A minibinder against bacterial adenylate kinase

The binder covered a mostly helical surface of bacterial adenylate kinase, where small and aliphatic side chains formed a hydrophobic patch bordered by charged residues. Three binder strands lay across it.

Target sequence: MQLILLGLPGAGKGTQAQLLAQQLGLLHISTGDMFREAVAEGTELGKRAQEFMAAGALVPDEVTIGMLLARIARPDAAEGIMLDGFPRTIPQAEALDAALAAQGRGIDAVLYIQVPEELLMARLTGRWSCTGAGCGAIYHELTNPPAVAGKCDKCGEALSQRADDRPETVTNRLATNRAWTEALAEFYGKQAKLHGIDGTGAPADVTSRLLAALEAVSAQSGKA

Starting binder sequence: QIEILLVVYLIYKNEKGNYVQILVIVYKDPDGKEKVSADLGVGSKKEEVIKRLYDAYKRFLNQ

Binding was never measured, and all structures and outcomes here are computed predictions. Each candidate was made by mutating the best binder so far, called the parent sequence.

The first candidate carried V24→L and L40→W, and its predicted binding outlook was strongly negative. V24, on strand 2, had rested against target L69 and A70. L40, on strand 3, had sat among target L45, R48, E62 and V63, with a backbone hydrogen bond to R48. The variant could not be placed reliably, perhaps because the larger side chains did not fit.

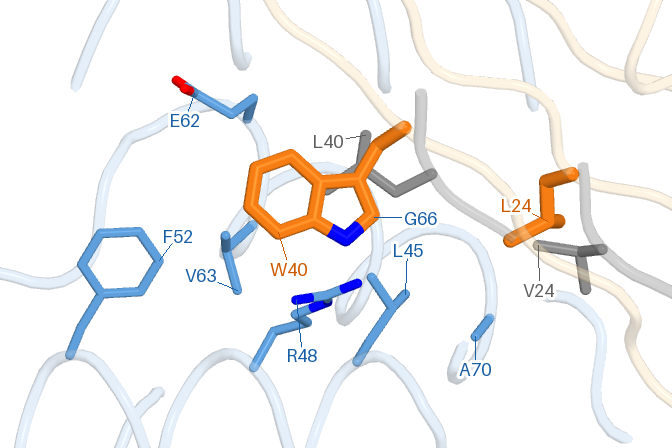
L40→W and V24→L near target L45, R48, E62, V63 and A70, with old side chains gray, new ones orange and target residues blue. Throughout, dashed lines are the polar contacts of just the one model drawn; a bond that most other predictions lack is treated as absent in the text.

N14→H with L40→Q was predicted to make the binder bind far worse. N14, on strand 1, had only grazed target E62, so putting a polar amide in the well-packed L40 site seemed the likelier cause, although no trustworthy complex emerged to show it.

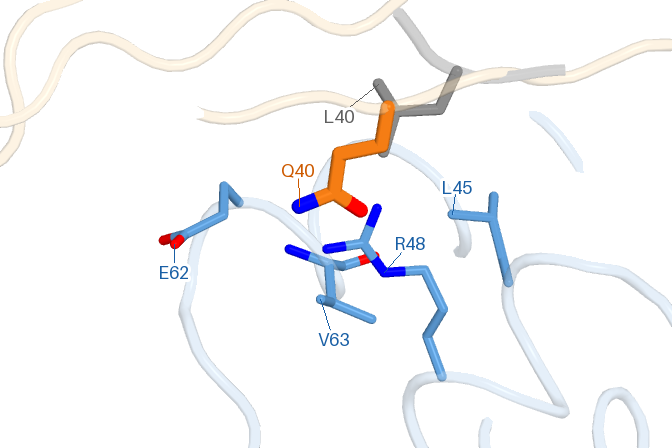
L40→Q beside target L45, R48, E62 and V63.

When L6→Y, Y12→D, V20→F and L40→E were applied, contact with the target was expected to weaken sharply. L6 had touched target A73, while the other three lay on or near target E62. The binder's placement became uncertain, possibly because two new carboxylates faced that glutamate.

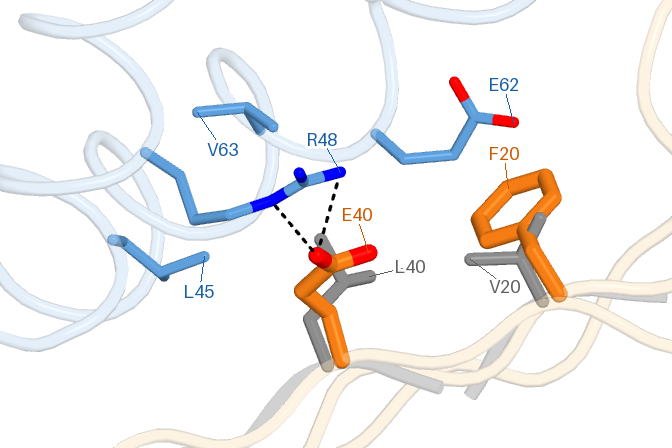
L40→E and V20→F with target L45, R48, E62 and V63.

For the candidate with E3→K and V42→I, predicted binding strength grew. Position 3 made no lasting target contact in either form. On strand 3, isoleucine settled against target E62, which valine had only brushed, and binder N14 gained a hydrogen bond to the same glutamate. The extra carbon plausibly improved the fit. Both mutations were carried forward.

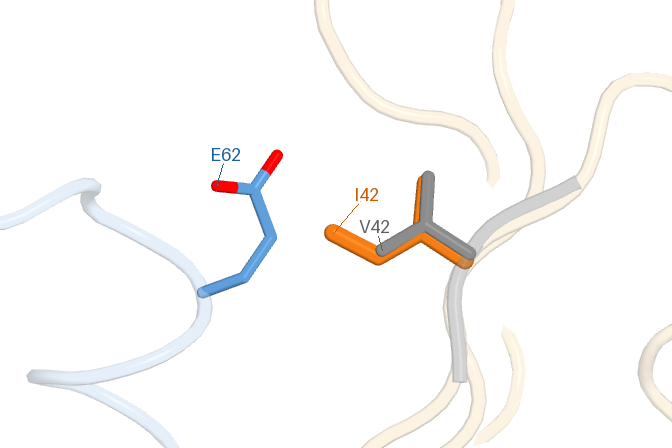
V42→I beside target E62.

E15→Q with V26→P was roughly binding-neutral in the prediction. Loop position 15 still met target P91, and position 26, on strand 2, still met target A73. Binder L5 gained contact with target P75 while binder L6 lost target A73, an apparently even trade. The parent sequence was retained.

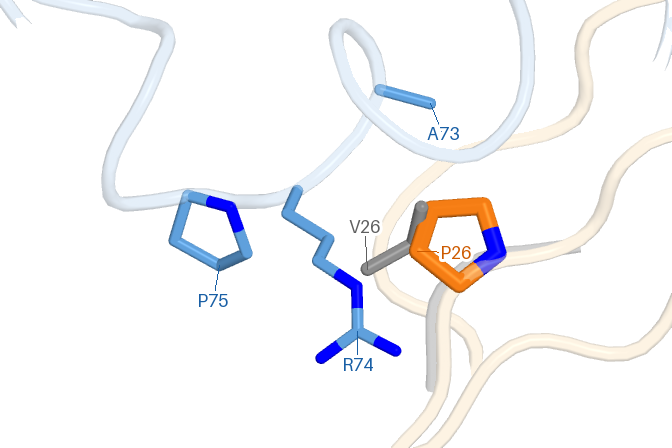
V26→P near target A73, R74 and P75.

Comparing A38→Y plus I42→K with the parent sequence gave the parent a large predicted advantage. A38, on strand 3, had lain against target L45, and I42 against target E62. No dependable binding mode was found. Tyrosine may have been too bulky, and any attraction between lysine and the glutamate was evidently insufficient.

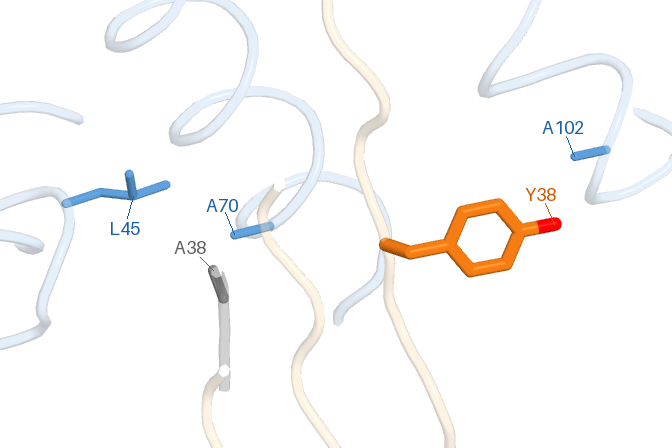
A38→Y, laid onto the parent's pose, with target L45, A70 and A102.

With L10→Y, Y12→F, E15→P and L40→P, the computed outlook was very poor. The mutations replaced residues that had contacted target L69 and A95 (binder L10), P91 (binder E15) and the site around R48 (binder L40). The complex was no longer well defined. Proline lacks a backbone NH and may have distorted strand 3.

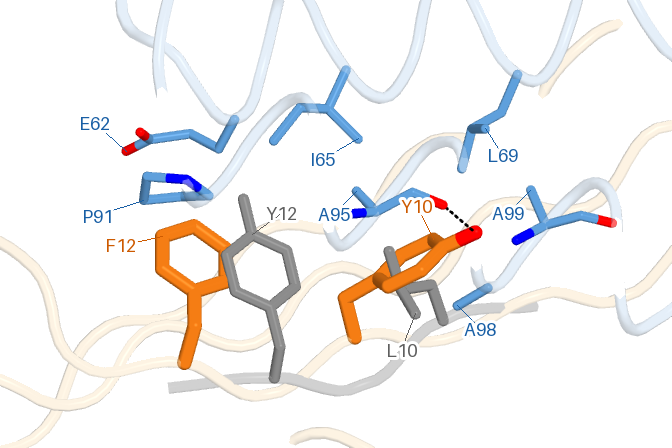
L10→Y and Y12→F near target E62, I65, L69 and A95.

L6→K, L10→M, N14→Y and A38→M made the modelled binder bind much worse. In the parent, L6 had met target A73 and Q103, N14 had hydrogen-bonded to target E62, and L10 and A38 had supplied hydrophobic contacts. With no reliable structure for the variant, the loss could not be assigned to one mutation.

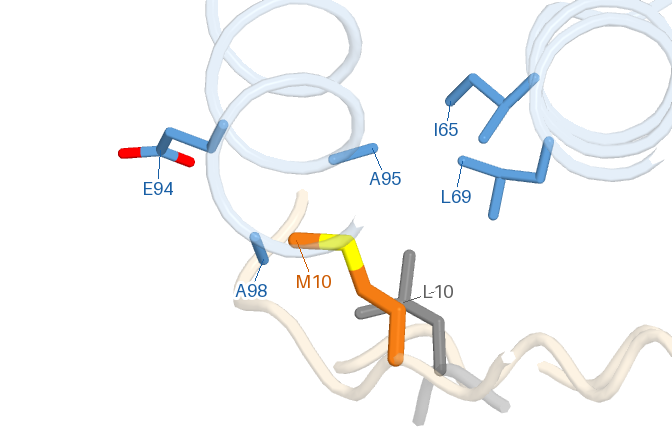
L10→M among target I65, L69, E94, A95 and A98.

Applying Y12→F, V24→M, E34→V and A38→M was expected to weaken binding greatly. E34, on strand 3, had leaned on target P75, while V24 and A38 had faced target L69, A70 and L45. The binder found no convincing position, perhaps because long methionines crowded the space between sheet and helices.

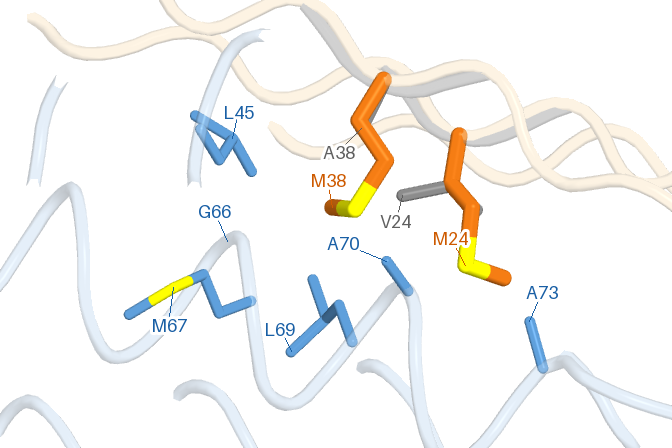
V24→M and A38→M, overlaid on the parent's pose, near target L45, G66, L69 and A70.

For the L10→E, N14→Y, V26→L and L40→Y candidate, computed binding strength shrank drastically. Its bound arrangement was unresolved. A charge facing hydrophobic target L69 and A95, loss of the asparagine that bonded to target E62, and a ring replacing binder L40 were all plausible costs.

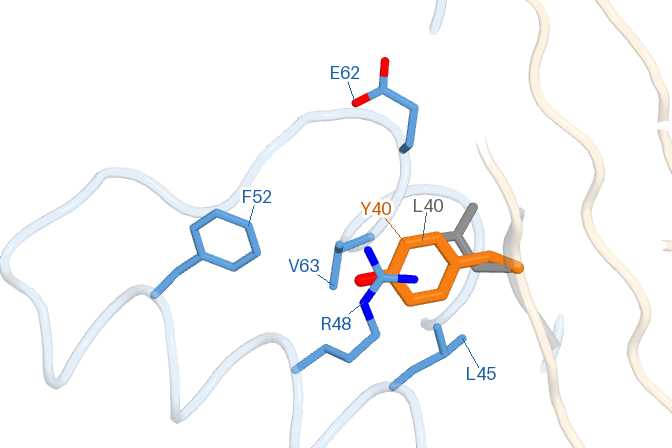
L40→Y, laid onto the parent's pose, with target L45, R48, F52, E62 and V63.

A38→V together with R52→K severely hindered predicted binding. A38 had touched target L45, whereas R52, in the binder's helix, had no regular target contact. The variant could not be positioned with confidence, and the old contacts did not explain so large an effect from such modest changes.

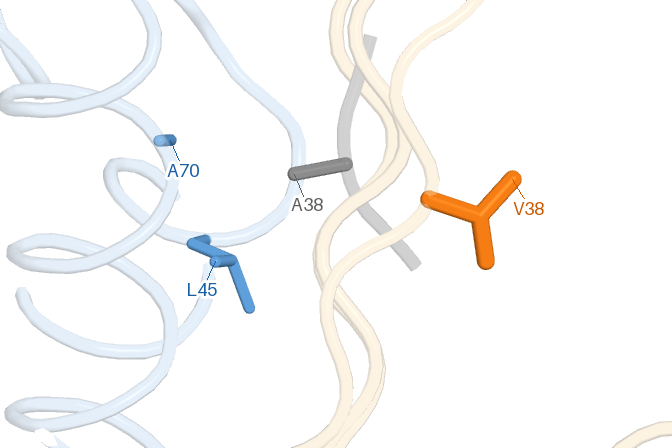
A38→V, overlaid on the parent's pose, beside target L45 and A70.

Against V8→S, L10→T, V26→I and V36→A, the parent sequence held a wide predicted lead. V8 had skimmed target Q103, V26 had met target A73, and V36, on strand 3, had rested on target A70 and R74. No clear complex was obtained. Smaller or more polar residues at binder positions 8, 10 and 36 probably removed useful hydrophobic surface.

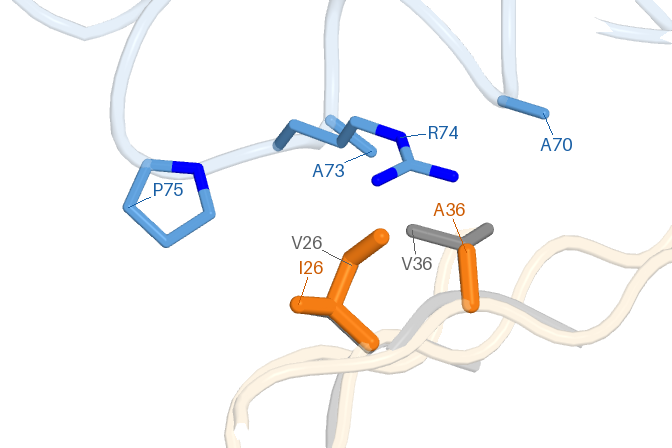
V36→A and V26→I, laid onto the parent's pose, near target A70, A73, R74 and P75.

For L6→R, E15→S, I22→Y and E48→D, the predicted outlook was positive. On strand 2, Y22 kept isoleucine's contacts with target I65, G66 and L69, and also reached target E62, hydrogen-bonding to its backbone. R6 traded packing for a hydrogen bond to the backbone of target A73, despite approaching the like charge of target R105. S15 let go of target P91, and helix position 48 stayed out of contact. The new hydrogen bonds offered a likely explanation, though neither was tested alone. All four mutations entered the parent sequence.

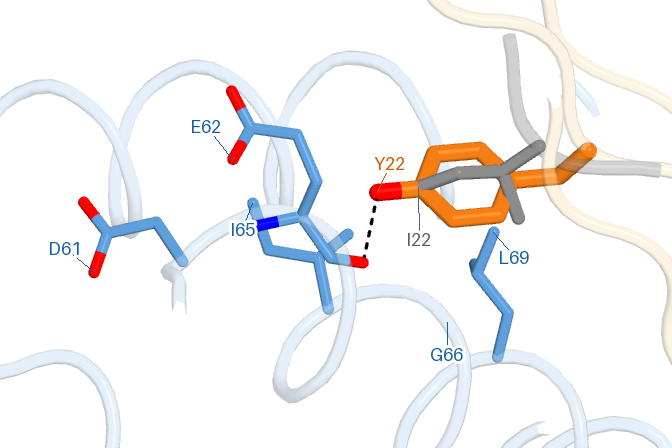
I22→Y with target D61, E62, I65, G66 and L69.

Q21→S with A38→V was predicted to make the binder bind better. Position 21 had no persistent target contact before or after. V38 kept target L45 and added A70, while binder V24 lost target L69 and A70. Valine could therefore be accommodated, suggesting that its earlier failure involved R52→K or the different parent. Both mutations were kept.

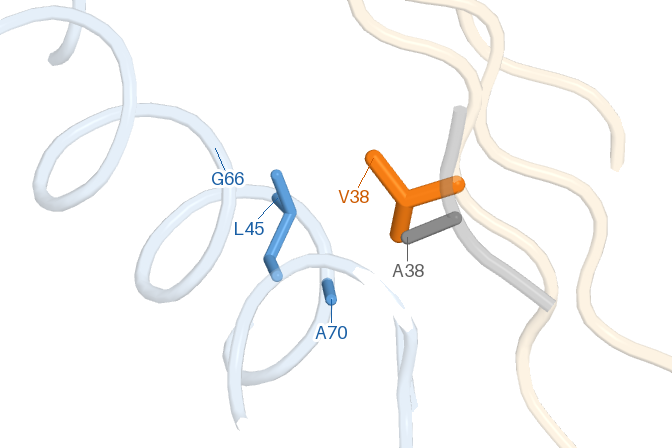
A38→V near target L45, G66 and A70.

When S44→K and R52→K were introduced, binding was expected to weaken. Neither the loop position nor the helix position engaged the target before or after, so contacts did not explain the result. R52→K had now appeared in two losing candidates, which hinted that the arginine mattered to the binder itself.

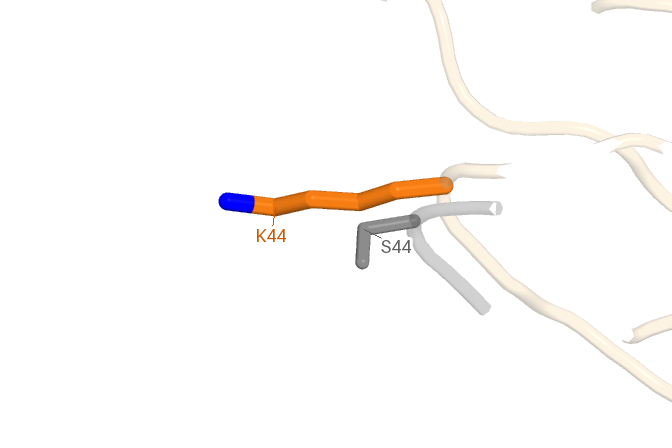
S44→K, with no target residue close enough to draw.

With V8→T, Y22→H, D39→F and K46→P, predicted binding strength fell. H22 touched the same target residues as tyrosine but lost the hydrogen bond to the E62 backbone, and the other mutated positions made no lasting contact. Binder Y12, V24 and V36 gained packing, but V26 lost target A73 and E34 lost a salt bridge with target R74. The missing polar bonds, or proline in the binder's helix, may have been responsible.

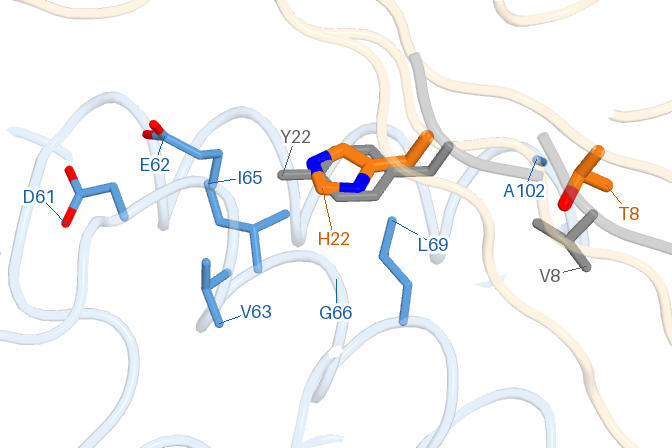
Y22→H and V8→T near target E62, I65, G66, L69 and A102.

The best design was the candidate that added Q21→S and A38→V to E3→K, V42→I, L6→R, E15→S, I22→Y and E48→D. It was predicted to bind far better than the start, with a confidently modelled interface.

Final binder sequence: QIKILRVVYLIYKNSKGNYVSYLVIVYKDPDGKEKVSVDLGIGSKKEDVIKRLYDAYKRFLNQ

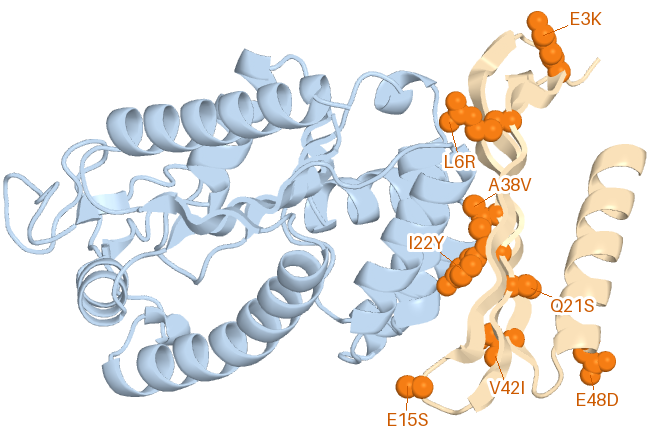
The final complex, with the target pale blue, the binder pale orange and side chains that differ from the start as orange spheres.

Overall, the predictions favored a sheet of medium-sized aliphatic side chains: L10 against target L69, A95 and A98, V26 and V36 along the target stretch from A70 to R74, and V38 and L40 over target L45. Target E62 was a focal point, flanked by binder V20, L40 and I42 and hydrogen-bonded by N14 and Y22, the tyrosine also covering target I65, G66 and L69. At the other end, the favored design had charged residues, with R6 bonding to the backbone of target A73 and E34 pairing with target R74.

The predictions disfavored every candidate that replaced binder L10, N14, L40 or R52, enlarged V24, or put methionine or tyrosine at position 38. Because mutations always came in groups, these were cautions rather than isolated effects. The favored approach was to preserve the aliphatic face, enlarge it modestly, and add hydrogen bonds to the target's backbone.